Biochemist: How does a binder grip a surface where greasy methionines and aromatic rings lie among charged side chains and exposed backbone? That is the problem posed by this site on competence protein TfoX from Alphaproteobacteria.

The target sequence is: MSDIIAWIEEALAPVGAVTSRAMMGGRTVYCDGIVFAIVADDELWFKADATSDAIWDEAGCDRFTYQMGEKTGTMNYRRAPGDVHDDPDAMRHWAKIAIAAGARGQLKKAKRR

The starting binder, a nanobody, is: QVQLVESGGGLVQPGGSLRLSCVASGFTFSSFGYIGSGWFRQAPGKEREGLSRISNGGGGGTSYSDSVKGRFTISRDNAKNTVYLQMNSLKPEDTAVYYCARLVYDREDDEFKDYWGQGTQVTVSS

Modelled complex:
Amino acid sequence: MSDIIAWIEEALAPVGAVTSRAMMGGRTVYCDGIVFAIVADDELWFKADATSDAIWDEAGCDRFTYQMGEKTGTMNYRRAPGDVHDDPDAMRHWAKIAIAAGARGQLKKAKRR
Amino acid sequence: QVQLVESGGGLVQPGGSLRLSCVASGFTFSSFGYIGSGWFRQAPGKEREGLSRISNGGGGGTSYSDSVKGRFTISRDNAKNTVYLQMNSLKPEDTAVYYCARLVYDREDDEFKDYWGQGTQVTVSS
């Protein structure tokens, strides 16, 4: 829903400029040009990485999993905790963890080049 | 090379049925995360219309536009890398080129990308 992007923009106003890009079934979400979330089929997923995995695991946040042929894969996105949808402090807390993961990913990608 | 190929289109009478297939190739497990698939159509002189989507993860699910809900069914066979659109109770208004699309996560680019097939013609006429 477009409501979720507007909510993220509002909650993260003190953090940075939120933008988004359309994709099939949802949107990719950025803060100051750093990808940190997706909205897919009206569900919010936050970007994670090896550094932040333990934090998400402790909170009980599922990994995004998918099937490709007979293989089950994952990507580094975590289902957002439910309280982010109505608590701006919760949204900022988890989004900042995701933004940090996105920033680390940008640096890692740049170093490979 | 990644590729999506639609098949199963053709000429059918009003009230008839068709089953479209979309076969994916070249999307390697190591390079791509497969997020979901969709069916779209475009009739002459009209904008492309989204018809149905099927998620390939994150809890899964399907969705349908109001124009096809109850008549069309999307499904997936992961072993064959194929997505289907079962089209029942076809109407002349369903005449269009039908496209499949796939949303992937490109691991190398750290980016979500949509890929599209070439399209298959469906014509509903008496």
């Amino acid at each position: 829903m477009s409501d979720i992007i507007a909510w993220i923009e509002e909650a993260l106003a003190p953090v940075g400029a939120v933008t988004s890009r359309a994709m099939m079934g949802g949107r990719t979400v950025y803060c100051d040009g750093i990808v940190f979330a997706i909205v897919a089929d009206d569900e919010l997923w936050f970007k994670a990485d090896a550094t932040s995995d333990a934090i998400w695991d402790e909170a009980g946040c599922d990994r995004f999993t998918y099937q490709m042929g007979e293989k089950t894969g994952t990507m580094n996105y975590r289902r957002a905790p439910g309280d982010v949808h109505d608590d701006p402090d919760a949204m900022r807390h988890w989004a900042k963890i995701a933004i940090a993961a996105g920033a680390r990913g940008q640096l890692k990608k740049a170093k490979r080049r | 090379q990644v590729q999506l190929v639609e098949s199963g289109g053709g000429l059918v009478q009003p009230g008839g049925s068709l089953r479209l297939s979309c076969v994916a190739s070249g999307f390697t497990f190591s390079s791509f995360g497969y997020i979901g698939s969709g069916w779209f159509r475009q009739a002459p002189g009209k904008e492309r219309e989204g018809l149905s989507r099927i998620s390939n993860g994150g809890g899964g699910g399907t969705s349908y536009s109001d124009s096809v809900k109850g008549r069309f069914t999307i499904s997936r066979d992961n072993a064959k890398n194929t997505v289907y659109l079962q089209m029942n109770s076809l109407k002349p208004e369903d005449t269009a080129v039908y496209y499949c699309a796939r949303l992937v996560y490109d691991r190398e680019d750290d980016e979500f990308k949509d890929y599209w097939g070439q399209g298959t013609q469906v014509t509903v006429s008496s």

Structural biologist: It has to cover nonpolar surface without stranding polar groups. Every structure and binding effect here is computed, not measured. Numbering runs sequentially along each chain, rather than by an antibody scheme. Each round makes changes to the parent, the best binder so far.

Biochemist: In the model, does G58M/A101K tighten or loosen the complex?

Structural biologist: It loosens the modelled complex. G58 in the binder's CDR2 loop only grazes target T65, and A101 in CDR3 grazes target M24. Both changes add bulk, and lysine may bring charge beside a nonpolar side chain, but the variant cannot be placed reliably.

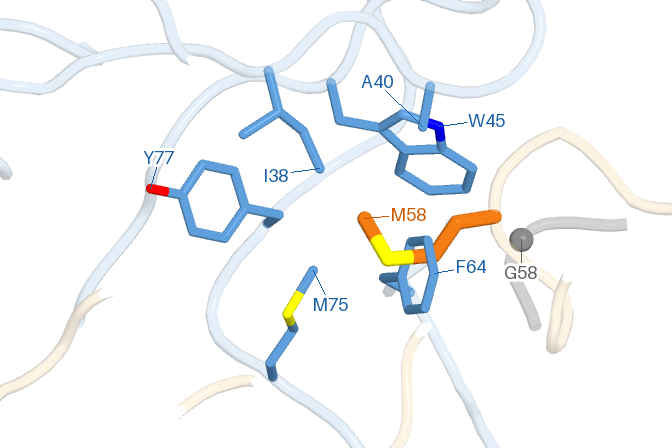
G58M overlaid on the parent's pose near target F64, M75 and Y77, with the old side chain gray, the new orange and target residues blue. Throughout, dashed lines are the polar contacts of just the one model drawn; a bond that most other predictions lack is treated as absent in the text.

Biochemist: How would you characterise the effect of D110E/F112Y?

Structural biologist: Very unfavourable: predicted binding suffers badly. Binder D110 forms a salt bridge with target K47, while binder F112 nestles against target M23, I38, M75 and Y77. A longer acid could misalign the bridge, and a hydroxyl could be costly to bury. Without a dependable structure, both remain guesses.

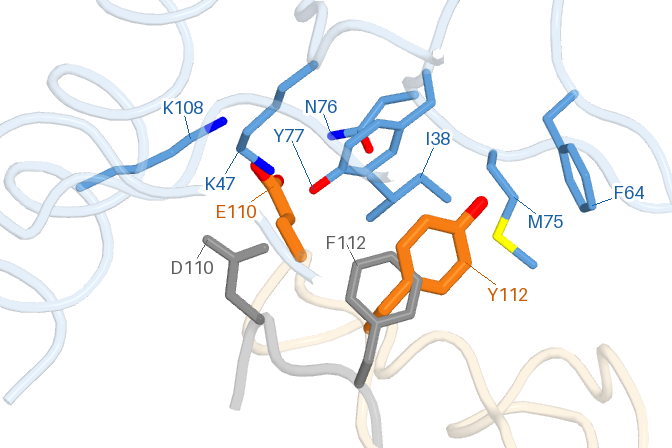
D110E/F112Y with target K47, I38, M75 and Y77.

Biochemist: Does I35L/S37V favour or disfavour binding?

Structural biologist: It strongly disfavours predicted binding. In CDR1, I35 rests on target F64 and M75, and S37 skims target M24. Leucine moves a branch point, and valine replaces a small polar group with bulk. The new arrangement is uncertain, but shape may matter more here than greasiness.

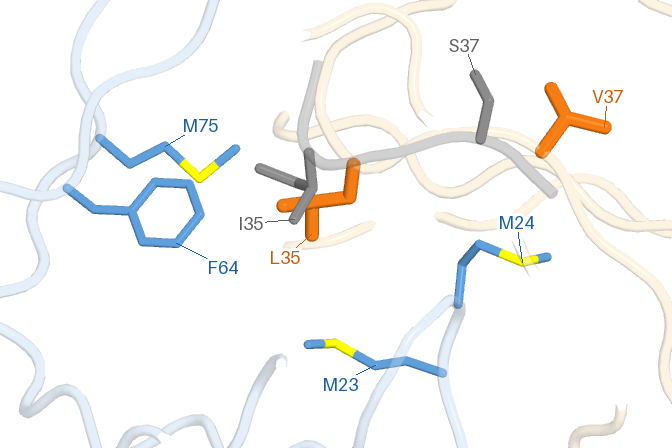
I35L/S37V beside target M23, M24, F64 and M75.

Biochemist: Suppose someone swaps in F112L/D114Y. Is that an upgrade?

Structural biologist: No, a large predicted downgrade, with no trustworthy placement. Leucine shrinks the binder's nonpolar contact at 112, and tyrosine removes the carboxylate that hydrogen-bonds to the backbone of target M24. This round alone cannot separate those costs.

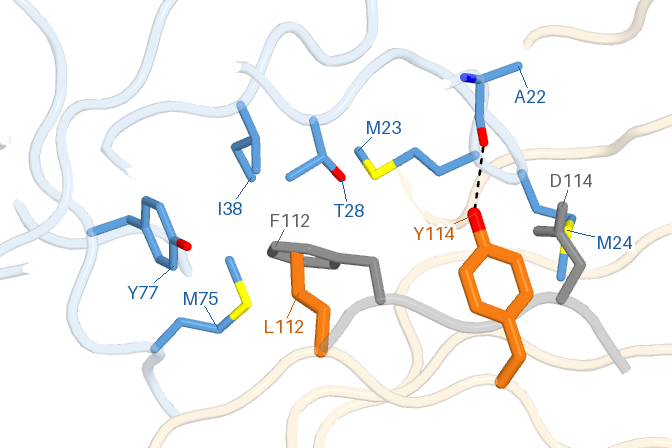
F112L/D114Y near target M23, M24, I38 and Y77.

Biochemist: Is G38M/G59Q likely to gain or lose affinity?

Structural biologist: It is predicted to lose a great deal. Binder G38 just reaches target M24, and binder G59 has no consistent partner. Replacing glycines might crowd the nanobody or restrict its backbone, but these sparse contacts don't explain the loss, and the variant's position is unresolved.

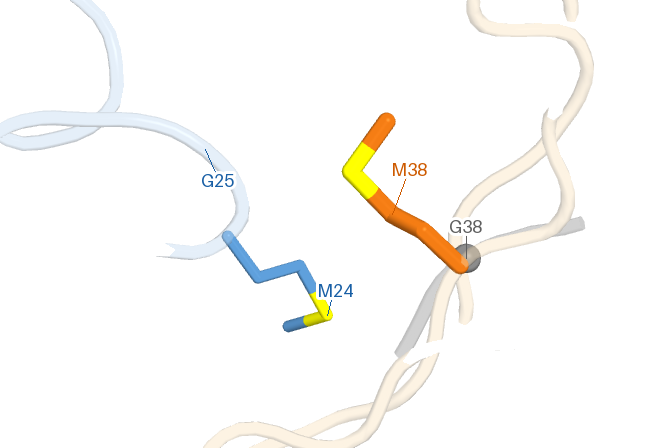
G38M beside target M24 and G25.

Biochemist: Does Y34L/N56I tighten or loosen the modelled complex?

Structural biologist: Neither; it fares about the same, so the parent stays. Binder L34 gives up the tyrosine's packing on target M68. Binder I56 loses the asparagine's hydrogen bond to the backbone of target Q67, but lies against both Y66 and Q67. New packing may offset the losses.

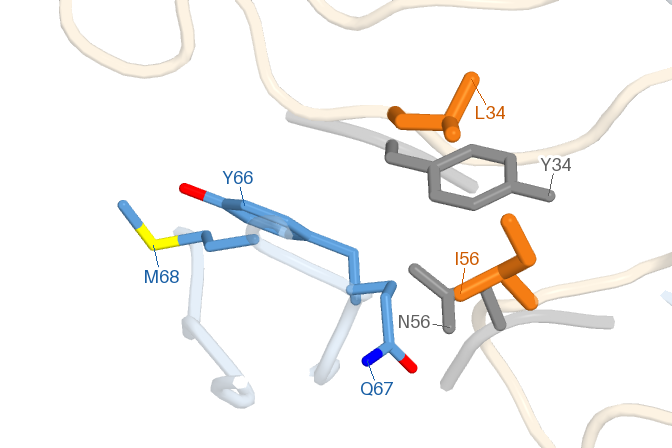
Y34L/N56I along target Y66, Q67 and M68.

Biochemist: Characterise the effect of F29S/G36A.

Structural biologist: Unfavourable: predicted binding suffers. The ring of binder F29 lies across target Y66, M68, K71 and G73, and binder G36 brushes target M24. The pair removes a ring and adds a methyl group, but with no reliable view of the new contacts, neither change can take the blame.

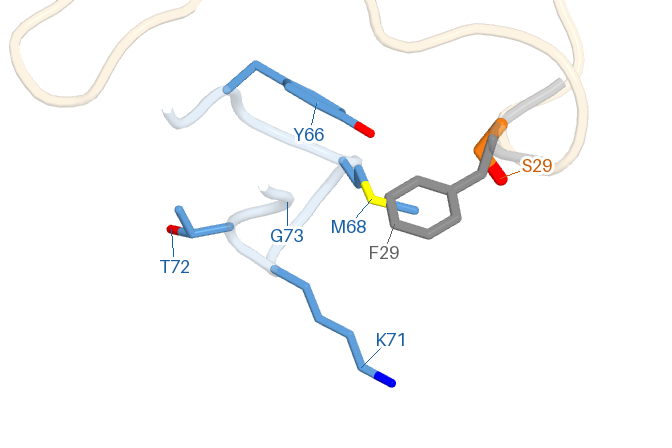
F29S near target Y66, M68, K71 and G73.

Biochemist: Comment on whether N56S/F112L favours binding.

Structural biologist: It makes little predicted difference, and the parent stays. Binder S56 preserves the hydrogen bond to target Q67. Binder L112 still covers target M23, I38 and M75, though it loses Y77 and the backbone bond to R21. Leucine is tolerable here, which casts suspicion on D114Y in the earlier pairing.

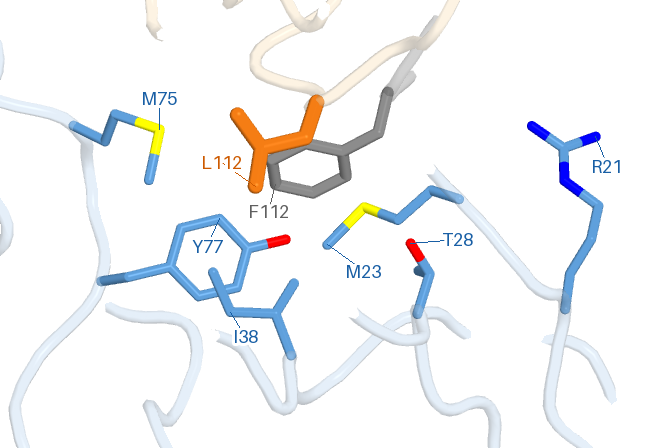
F112L among target R21, M23, I38, M75 and Y77.

Biochemist: Would swapping in G36A/R107E be an upgrade?

Structural biologist: No, a predicted downgrade. Binder R107 hydrogen-bonds to target Y66 and the backbone of T74. Glutamate is shorter and cannot donate hydrogen bonds as arginine does. That may be the cost, although the binding geometry is unsettled and G36A comes along too.

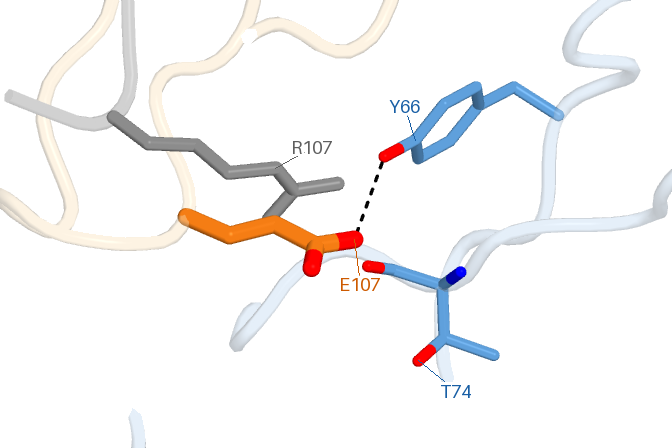
R107E with target Y66 and T74.

Biochemist: Assess whether T28F/F32L gains or loses affinity.

Structural biologist: It is expected to lose affinity. Both original residues only brush target M68. The new F28 finds no steady partner, and L32 remains marginal. Elsewhere, binder F29 and I35 lose some contacts while hydrogen bonds to target N76 appear, so there is no clear explanation.

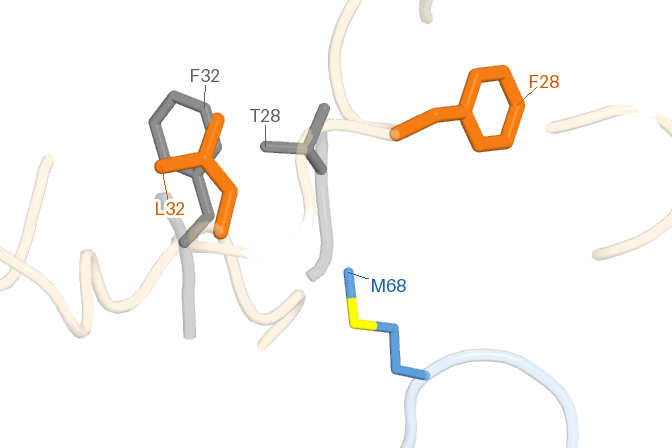
T28F/F32L around target M68.

Biochemist: Does D109F/F112W make the modelled complex tighter or looser?

Structural biologist: Much looser, and the model finds no convincing fit. Binder D109 bonds to target K109 through its own backbone, which phenylalanine could in principle do, but a negative charge near lysine disappears. Tryptophan may also suit the patch around target I38 less well than phenylalanine.

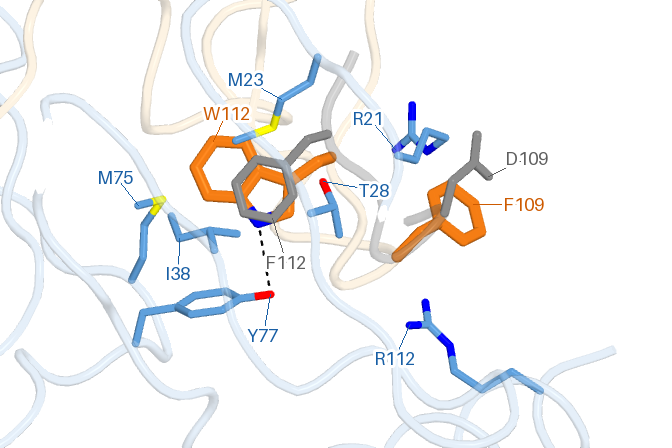
D109F/F112W with target M23, I38, Y77 and R112.

Biochemist: What is the effect of F29S/L103S?

Structural biologist: Very favourable: predicted binding improves greatly, and this becomes the parent. Binder S29 trades broad ring packing for a hydrogen bond to target Y66. Binder S103 keeps leucine's contacts with target M23 and M24 and adds a bond to the M24 backbone. Binder R53 exchanges its salt bridge with target D41 for a bond to the M23 backbone, and the backbone of binder F32 bonds to target Y66.

Small hydroxyl side chains may let the loops settle against these polar groups. F29S also appears in a losing pair, so context seems to matter, and neither serine earns sole credit.

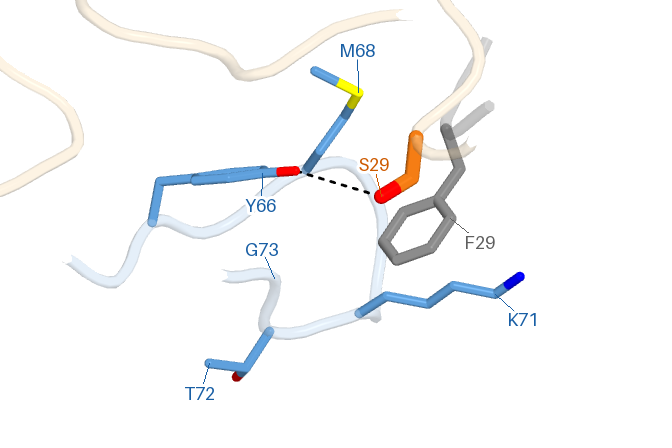
F29S beside target Y66, M68, K71 and G73.

Biochemist: On that parent, does G33L/F112W favour or disfavour binding?

Structural biologist: It strongly disfavours binding in the model. Binder L33 packs against target Y66 and M75, which glycine hardly reaches, and binder W112 adds a hydrogen bond to target Y77. Yet W112 loses target V35, and binder F32, S55 and G60 lose contacts elsewhere. The added bulk may displace neighbouring loops.

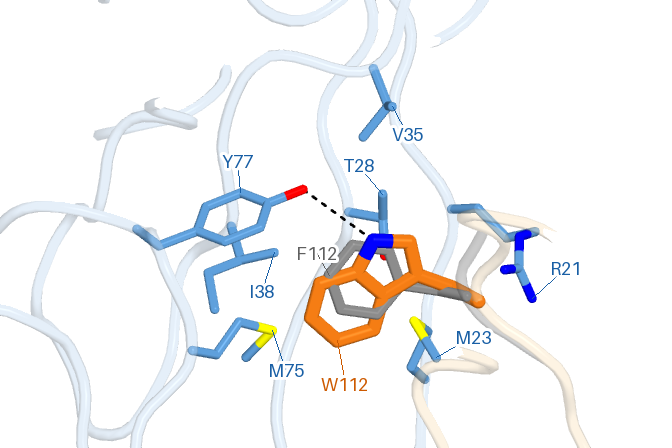
F112W among target M23, V35, I38, M75 and Y77.

Biochemist: Suppose F32Q/Y34W goes in. An upgrade?

Structural biologist: No, a steep predicted downgrade. Binder position 32 loses its backbone hydrogen bond to target Y66. Where binder Y34 sits against target M68, tryptophan only skims the strand. A larger ring need not cover more, and the pair may disturb how CDR1 sits.

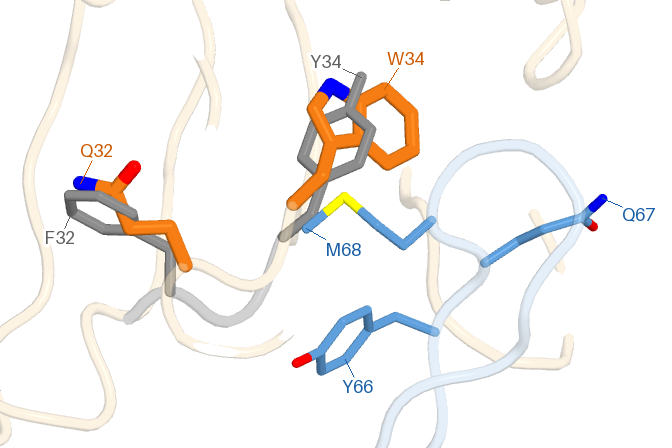
F32Q/Y34W along target Y66, Q67 and M68.

Biochemist: Would you expect R53L/S103I to gain or lose affinity?

Structural biologist: To lose heavily, by the prediction. Binder R53 and S103 hydrogen-bond to the target backbone at M23 and M24 respectively, and neither replacement side chain can. No reliable structure emerges, but the result suggests that this methionine-rich stretch needs polar partners too.

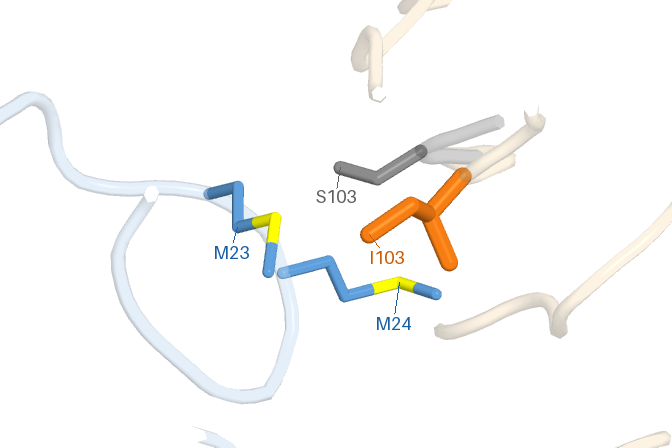
S103I next to target M23 and M24.

Biochemist: In the model, does N56G/E108Y tighten or loosen the complex?

Structural biologist: It tightens the modelled complex and becomes the parent. Binder G56 pairs backbone to backbone with target Q67, replacing the asparagine's side-chain bond, perhaps because glycine allows a closer approach. Binder Y108 keeps its backbone bond to target R112 and replaces a salt bridge with packing. Framework residues A79 and W116 gain contact with target E70 and M24 respectively, while CDR2 loses bonds to target D41.

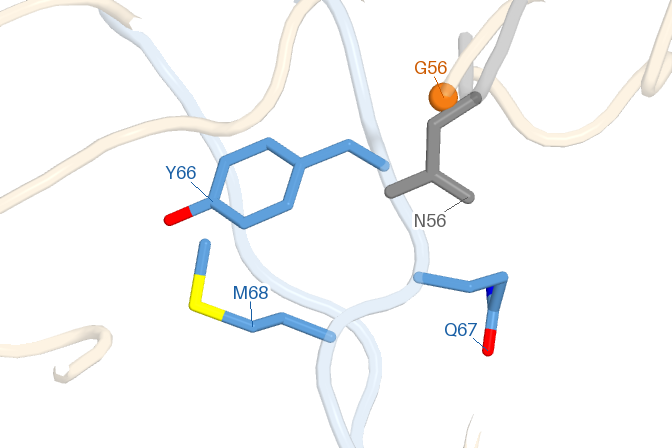
N56G beside target Y66, Q67 and M68.

Biochemist: How would you characterise G36A/Y108E?

Structural biologist: Favourable: predicted binding improves, and both changes carry forward. Binder A36 loses the backbone bond that glycine makes with target M24 in this parent, but binder R53 and S103 gain bonds to the target backbone at M24 and G25 respectively. The restored E108 keeps the backbone bond to target R112 without tyrosine's packing. G36A features in two earlier losses, so its effect may depend on its partners, possibly including the smaller residue at 103.

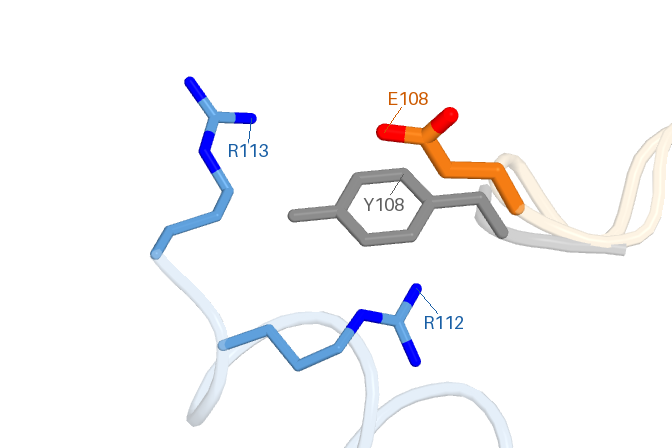
Y108E with target R112 and R113.

Biochemist: Which design comes out best overall?

Structural biologist: That one, carrying F29S/G36A/N56G/L103S. It is predicted to bind far better than the start, with a confidently modelled interface.

Its sequence is: QVQLVESGGGLVQPGGSLRLSCVASGFTSSSFGYIASGWFRQAPGKEREGLSRISGGGGGGTSYSDSVKGRFTISRDNAKNTVYLQMNSLKPEDTAVYYCARSVYDREDDEFKDYWGQGTQVTVSS

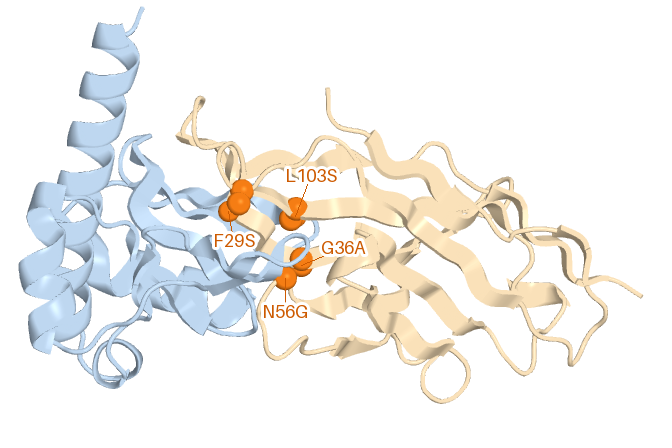
The whole final complex, with the target pale blue, the binder pale orange and side chains that differ from the start as orange spheres.

Biochemist: So what does this target want from a binder?

Structural biologist: The predictions favour hydrogen bonds to the target's backbone, surrounded by well-fitted nonpolar packing. Binder R53, S103 and D114 bond to the backbone at target M24 and G25, while binder F40 and A101 cover M24 itself. Along target Y66 to M68, the favoured binder combines small residues, S29 and G56, with F32, the ring of Y34 and the donor R107.

Binder I35, Y105 and F112 supply the packing around target F64, M75, I38 and Y77. Binder position 112 suits phenylalanine and tolerates leucine in one pairing, whereas every pair containing tyrosine or tryptophan there fares far worse. The binder's acids D110 and E111 meet target K47 and K109.

The predictions argue against replacing backbone-binding side chains with greasy ones, or adding large groups simply because a position makes little contact. Since the changes all come in pairs, these preferences are best trusted in combination.